# Fitting a minibinder to a DUF3562 domain protein

The starting design is an 86-residue minibinder that rests two helices and a long loop against its target, a DUF3562 domain-containing protein from Mycobacteriaceae.

Target: MGNKSEEELIREVEQRLMAAFVELPTDLVANAVQDAYARFDESAIRDYVPLLVERRAHRDLTRAAA

Starting design: SGLARKILAALDATAKEFGVDKPEDFLAVDEDNPADIKKFVRPLLEISVANYNKDPATKRFLDRVAYRTGLSVEELAAIAKELRNQ

Computed backbone of the complex, before any changes:
Amino acid sequence: MGNKSEEELIREVEQRLMAAFVELPTDLVANAVQDAYARFDESAIRDYVPLLVERRAHRDLTRAAA
Amino acid sequence: SGLARKILAALDATAKEFGVDKPEDFLAVDEDNPADIKKFVRPLLEISVANYNKDPATKRFLDRVAYRTGLSVEELAAIAKELRNQ
């Protein structure tokens, strides 16, 4: 388990989604991730947040790419 | 699979019980797509098991999921490994 912070995990989410959505501008992908991240700001179980952020941002980006 | 769907139902009910978040934000899972169910259930269980002994909130959540499914925490961990290999 390294010492990765929540913010480092969110950066990894950004990188994975940029790789998955290569035809979208990287700032559009980053903004979608940050918007999703903000939605979970009050989540009590922080360990789930990067997973939930990735799923929400992926869904939003899929809609944007269509 | 019916087992992954049963676990998904327990996750949804437990999230609502704990007031974790709005259903549309927490479980944005396409229930008609089995691959999407597995892509959510597996990593969520893996995260829960990894933090079970470190985070009291995660422990309470996973214990409740185990109760709702009739499975032990060890069985849920084994299922996560099985789903990873699919």
């Amino acid at each position: 388990m390294g010492n990765k912070s929540e913010e480092e995990l969110i950066r990894e989410v950004e990188q994975r989604l940029m790789a998955a959505f290569v035809e979208l501008p990287t700032d559009l992908v980053a903004n979608a991730v940050q918007d999703a991240y903000a939605r979970f700001d009050e989540s009590a179980i922080r360990d789930y947040v990067p997973l939930l952020v990735e799923r929400r941002a992926h869904r939003d980006l899929t809609r944007a790419a269509a | 699979s019916g087992l992954a769907r049963k676990i998904l139902a327990a996750l949804d009910a437990t999230a609502k019980e704990f007031g974790v978040d709005k259903p549309e934000d927490f479980l944005a899972v396409d229930e008609d797509n089995p691959a999407d169910i597995k892509k959510f259930v597996r990593p969520l269980l893996e995260i829960s098991v990894a933090n079970y002994n470190k985070d009291p909130a995660t422990k309470r959540f996973l214990d409740r999921v185990a109760y709702r499914t009739g499975l032990s925490v060890e069985e849920l961990a084994a299922i996560a490994k099985e789903l990873r290999n699919q």

Binder helix 2 lays F40, P43, L44 and I47 along a hydrophobic patch formed by target Y48, L51 and L52, while F61 in helix 3 meets target I45 and Y48. At the rim, binder D25 and D36 form salt bridges with target arginines.

Structures here are computed, and changes in binding come from how a structure prediction model rates each interface, not from measurement. Each design is compared with its parent, the best so far. Residues belong to the binder unless marked as the target's.

## Helix 2 and the long loop

What does I47L do in helix 2? Predicted binding is weaker. I47 lies against target D47, Y48 and L51, whereas the leucine design cannot be placed reliably. The two side chains are equal in size, so shape probably matters here.

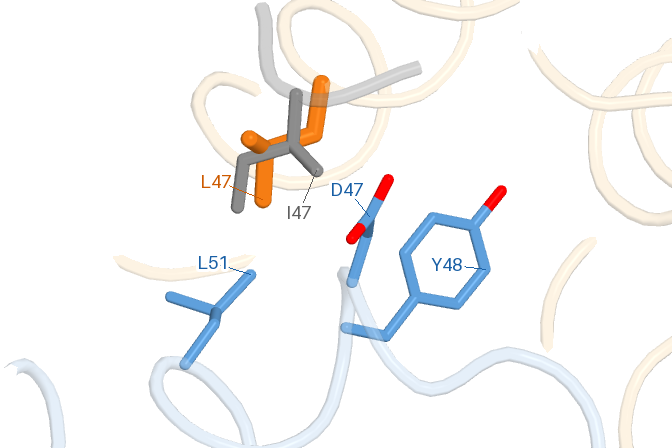
I47L beside target D47, Y48 and L51, with the old side chain gray, the new one orange and target residues blue. Throughout, dashed lines are the polar contacts of just the one model drawn; the text counts only contacts that most of the models share.

How does the aromatic pair E24W and P43F fare? It is predicted to destabilize the complex. In the parent, loop residue E24 grazes target R59 and P43 rests on target L51. No dependable arrangement emerges for the new design, leaving the cause unresolved.

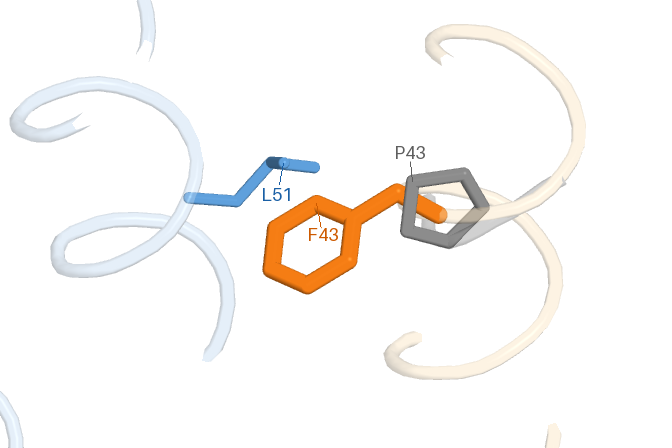
P43F, overlaid on the parent's pose, with target L51.

What about V20L with L44I? Predicted affinity is higher, and this becomes the parent. In the loop, V20 hardly reaches target S43 and I45, but the longer leucine settles against that isoleucine. I44 retains the contacts with target Y48 and L51, and the salt bridge to target R39 passes from D25 to E24. Either mutation could be responsible.

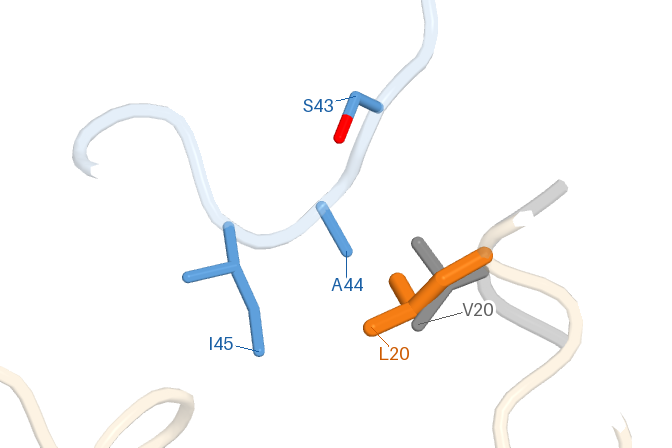
V20L with target S43, A44 and I45.

## Helix 3 and its surroundings

What happens with I44E and F61V? The predicted loss is large, and the binding geometry becomes uncertain. Both original residues touch target Y48, with I44 also meeting target L51 and F61 target I45. Burying a charge and removing a ring could each disrupt this cluster.

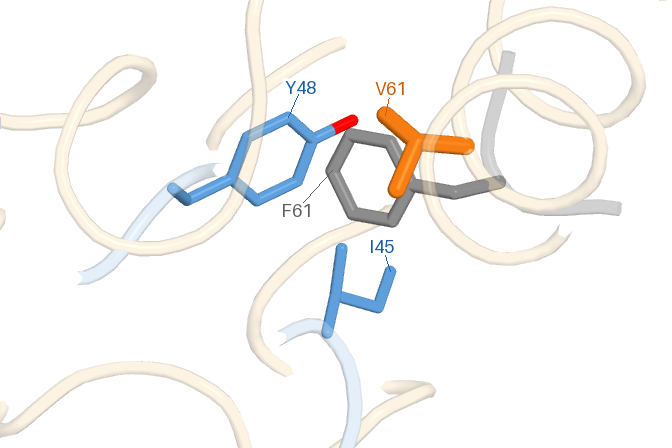
F61V, overlaid on the parent's pose, with target I45 and Y48.

And F61S alone? Predicted binding is far weaker, again without a reliable placement. A small, polar serine presumably cannot replace the ring's cover over target I45 and Y48.

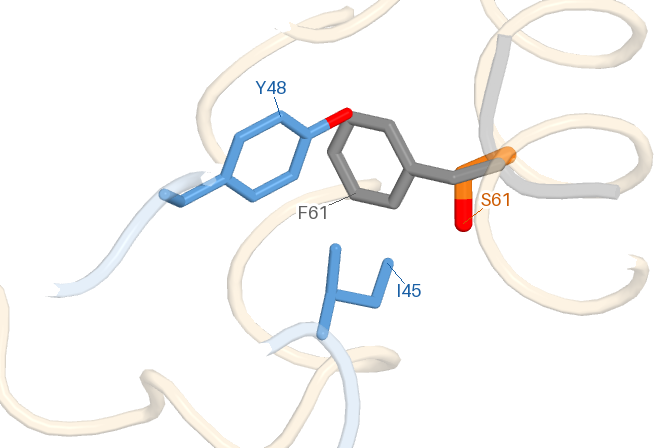
F61S, overlaid on the parent's pose, with target I45 and Y48.

How does helix 3 respond to A57W? Predicted affinity is much lower. A57 only brushes target A44 and I45, and the tryptophan design finds no convincing fit. A light contact need not mean there is room for a bulky ring.

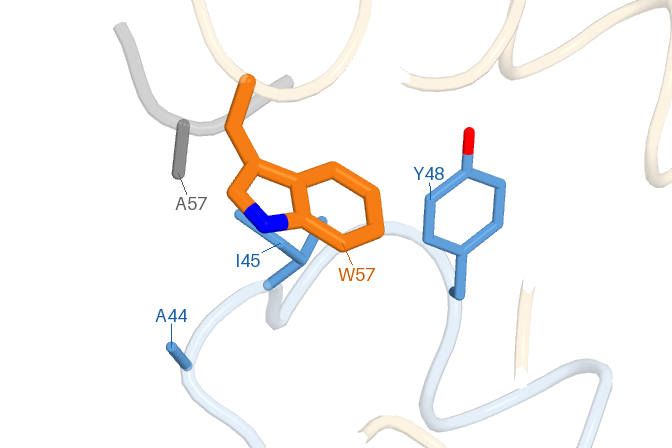
A57W with target A44, I45 and Y48.

What follows from I47W and N51R in neighboring helix 2? They are predicted to destabilize the complex severely. In the parent, I47 sits on the hydrophobic patch and N51 hydrogen-bonds to target D47. Arginine could in principle pair with that aspartate, but the new contacts are uncertain, and two larger residues may crowd the site.

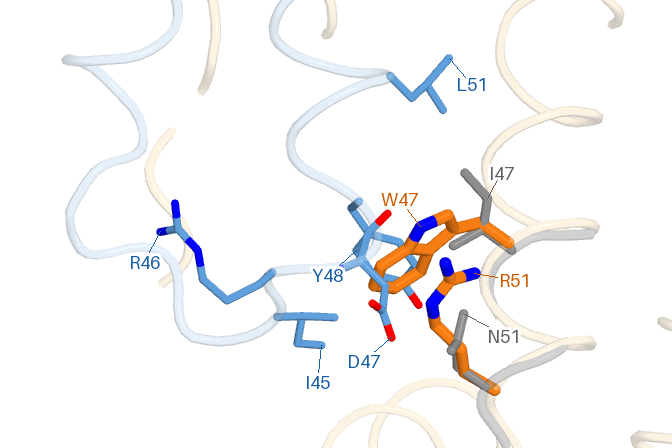
I47W and N51R, overlaid on the parent's pose, with target I45, R46, D47, Y48 and L51.

What do the loop mutations E24D and D55P bring? They bring a large predicted loss, with no trustworthy arrangement. Proline removes a negative charge near target D47 but also constrains the backbone, while aspartate may be too short to preserve E24's salt bridge to target R39.

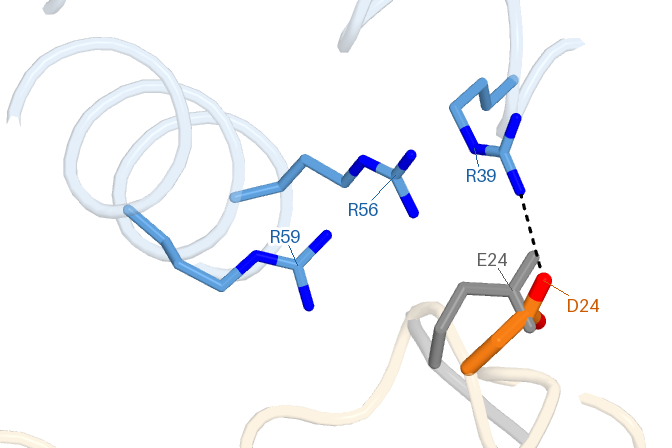
E24D with target R39, R56 and R59.

## The hydrophobic patch and its polar rim

How does P43Q affect helix 2? Predicted binding is far stronger, making this the parent. Glutamine keeps proline's contact with target L51 and adds a hydrogen bond to target R55. A28 now also leans on that arginine, although N51 loses its hydrogen bond to target D47. Both the new bond and relief from a helix-straining proline may contribute.

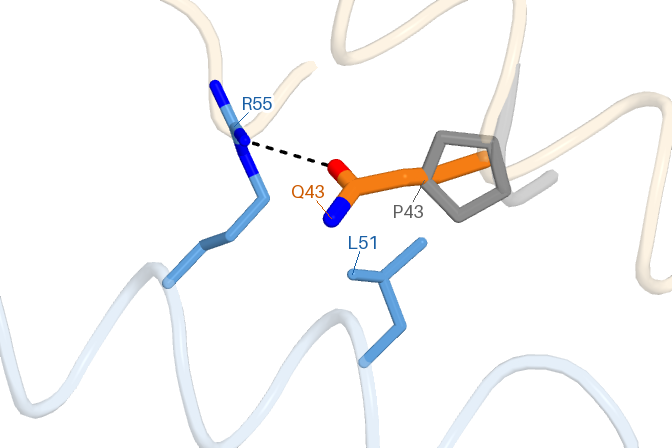
P43Q with target L51 and R55.

What if L20V accompanies T58V? Predicted affinity is essentially unchanged, so the parent stays. V20 still touches target I45 and makes a backbone hydrogen bond with target A44. In helix 3, V58 trades threonine's hydrogen bond to target D47 for packing, while E24 loses its bridge to target R39. The effects may be small or may cancel.

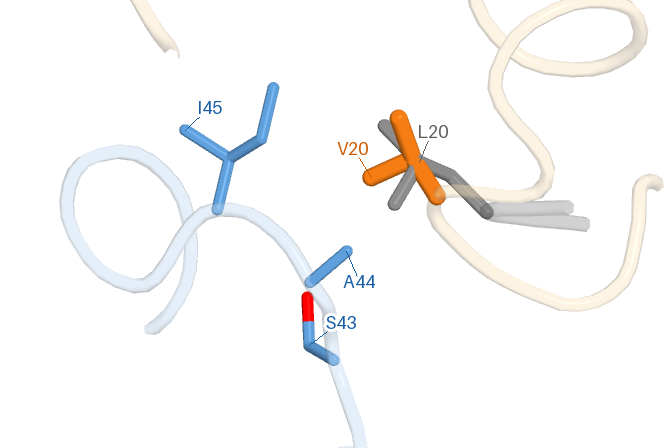
L20V with target S43, A44 and I45.

Where do E24Y, L27E and A57M lead? The result is a predicted loss. Y24 gives up salt bridges to target R39 and R56 for packing against target F40, S43 and L52, plus hydrogen bonds. Position 27, formerly skimming target R56, gains a backbone hydrogen bond to target R59, and M57 touches target I45 as alanine did. These additions may not repay the lost bridges and the loss of Q43's bond to target R55.

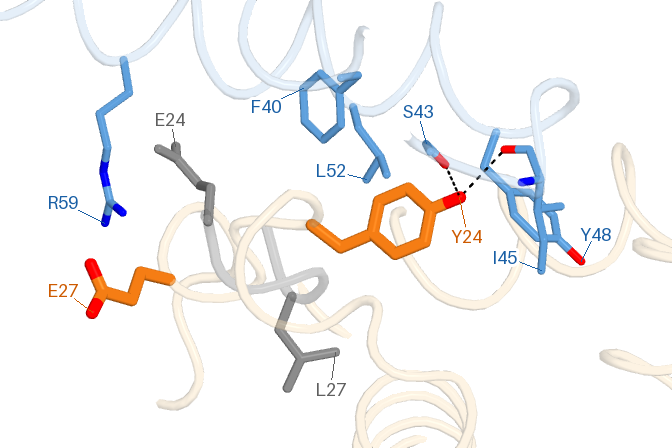
E24Y and L27E, with the parent overlaid on the new pose, beside target F40, S43, I45, Y48, L52 and R59.

What is the effect of F26L with Q43I? Predicted affinity falls steeply. In the loop, L26 keeps target L52 but exchanges target Y48 for target F40. I43 still meets target L51, yet its side chain cannot hydrogen-bond to target R55, and A57 leaves target I45. The two mutations' shares cannot be separated.

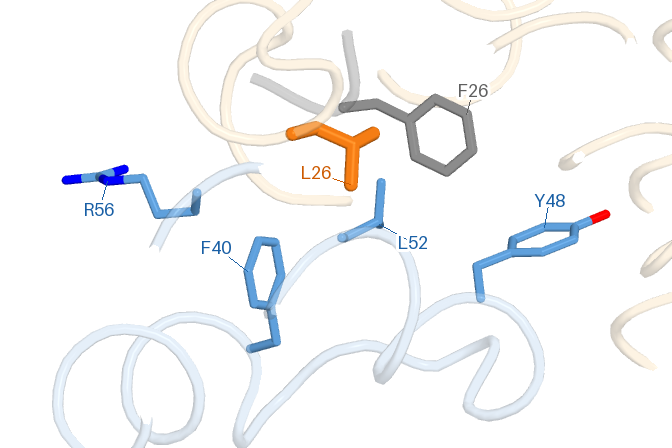
F26L with target F40, Y48, L52 and R56.

How do A28R, F40W and I44V behave together? Predicted binding is much weaker. R28 keeps alanine's hold on target R55 but brings positive charge near target R59 and R63. The smaller V44 loses target L51, which W40 picks up, and E24 and Q43 lose polar links to target R39 and R55, respectively. Repulsion and disturbed packing are both plausible causes.

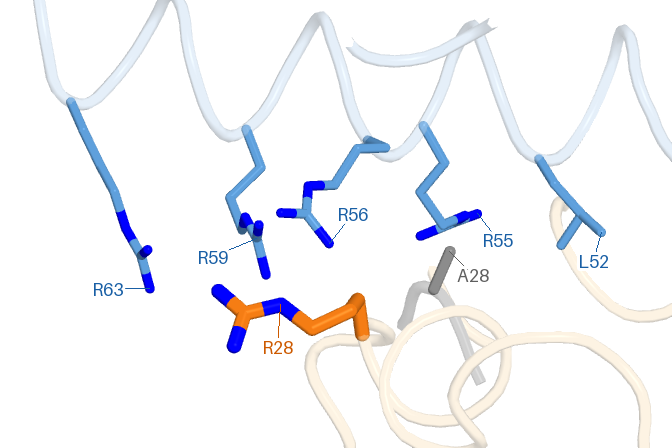
A28R with target L52, R55, R56, R59 and R63.

What comes of F26D, D55N and T58V? They are predicted to stabilize the complex, and all three carry forward. D26 leaves target Y48 and L52 for a salt bridge with target R59. N55 replaces a like charge near target D47 with a hydrogen bond, and V58 swaps its own hydrogen bond for packing on target D47 and Y48. The backbone at G19 and L20 also bonds to target A44 and S43, though Q43's bond to target R55 disappears. Better charge matching is a likely contributor.

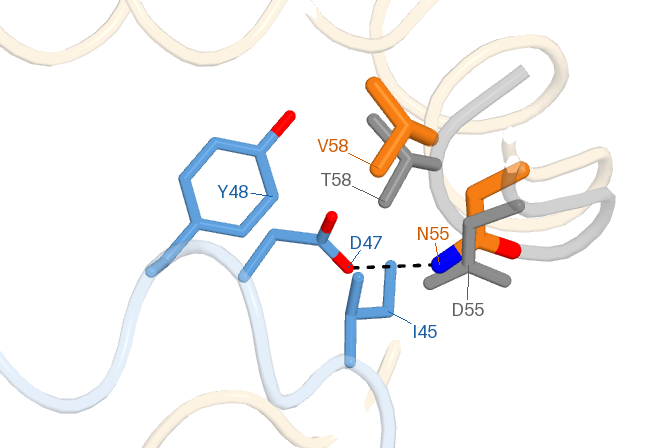
T58V and D55N with target I45, D47 and Y48.

What about D25W with V58R? A large predicted loss follows, and the binder shifts. W25 abandons salt bridges with target R39 and R56 to lie on target Y48 and L52. R58 pairs with target D47 but loses valine's contact with target Y48, and the backbone bonds at G19 and L20 vanish. Attractive local contacts seem to come at the expense of the wider fit.

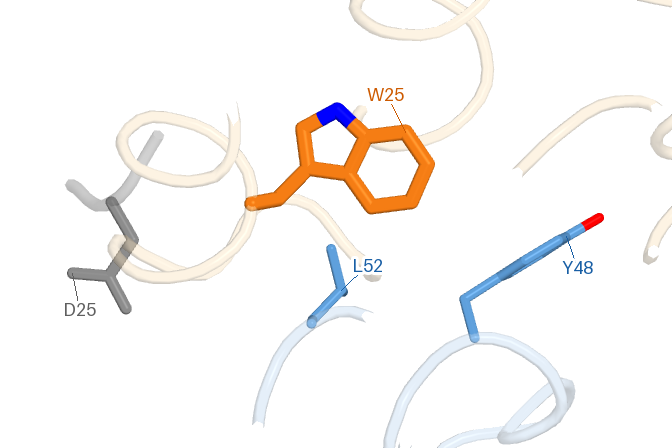
D25W, with the parent overlaid on the new pose, beside target Y48 and L52.

How do the polar replacements L20T and F40K compare? Predicted affinity is far lower. T20 keeps target S43 and I45 but loses target Y48. K40 loses target L52 and stays beside target R55, from which A28 detaches. Reduced hydrophobic cover and a lysine next to an arginine could both hurt.

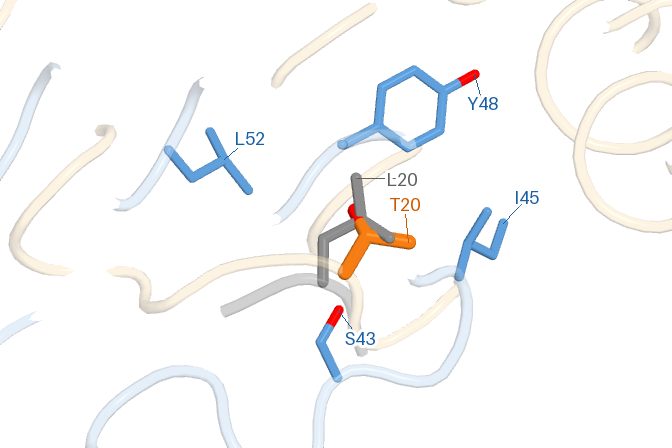
L20T with target S43, I45, Y48 and L52.

What does a ring do in I47F? It is predicted to destabilize the complex greatly. F47 touches target D47, Y48 and L51 just as isoleucine does, while Q43 loses target L51 and K22 leaves target R39. These contacts hardly explain so large an effect, though the ring may wedge the surfaces apart.

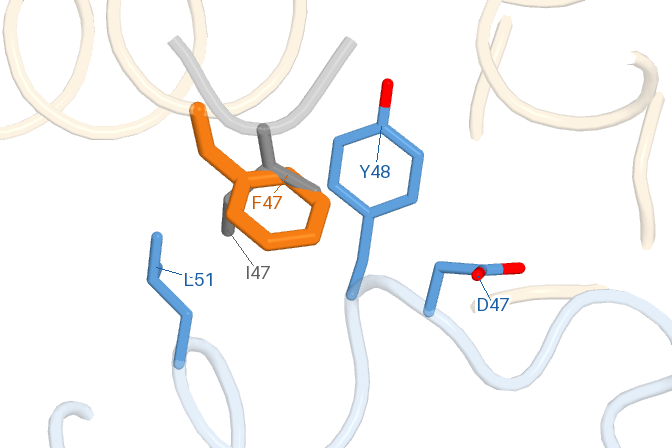
I47F with target D47, Y48 and L51.

## The whole interface

The best design overall combines V20L, F26D, P43Q, L44I, D55N and T58V. Its interface is confidently modelled, and its predicted binding is far stronger than the starting design's.

Final design: SGLARKILAALDATAKEFGLDKPEDDLAVDEDNPADIKKFVRQILEISVANYNKNPAVKRFLDRVAYRTGLSVEELAAIAKELRNQ

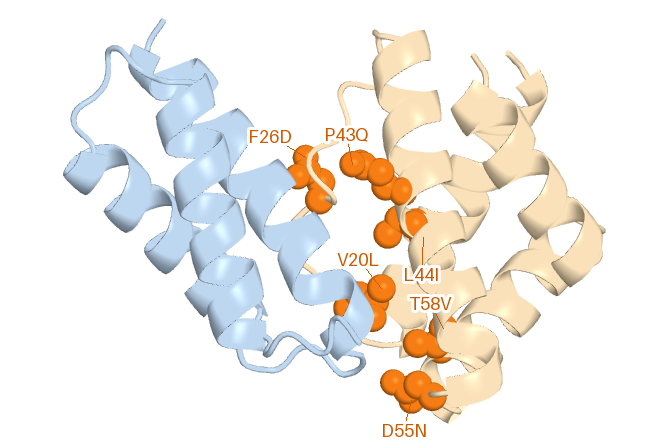
The final complex, with the target pale blue, the binder pale orange and side chains that differ from the start as orange spheres.

The predictions favor closely fitted hydrophobic side chains over target I45, Y48, L51 and L52, supplied by binder L20, F40, I44, I47, V58 and F61. Single mutations give the clearest guidance: isoleucine over leucine or phenylalanine at 47, phenylalanine over serine at 61, alanine over tryptophan at 57, and glutamine over proline at 43.

Around this core, they favor acidic binder residues at 24, 25, 26 and 36 facing target R39, R55, R56 and R59, and a neutral hydrogen-bond donor at 55 facing target D47. These preferences are less certain, since they rest on contacts and combined mutations. The predictions discourage charge or extra bulk within the hydrophobic patch, positive charge beside the target's arginines, and aromatic rings in place of the rim's salt bridges.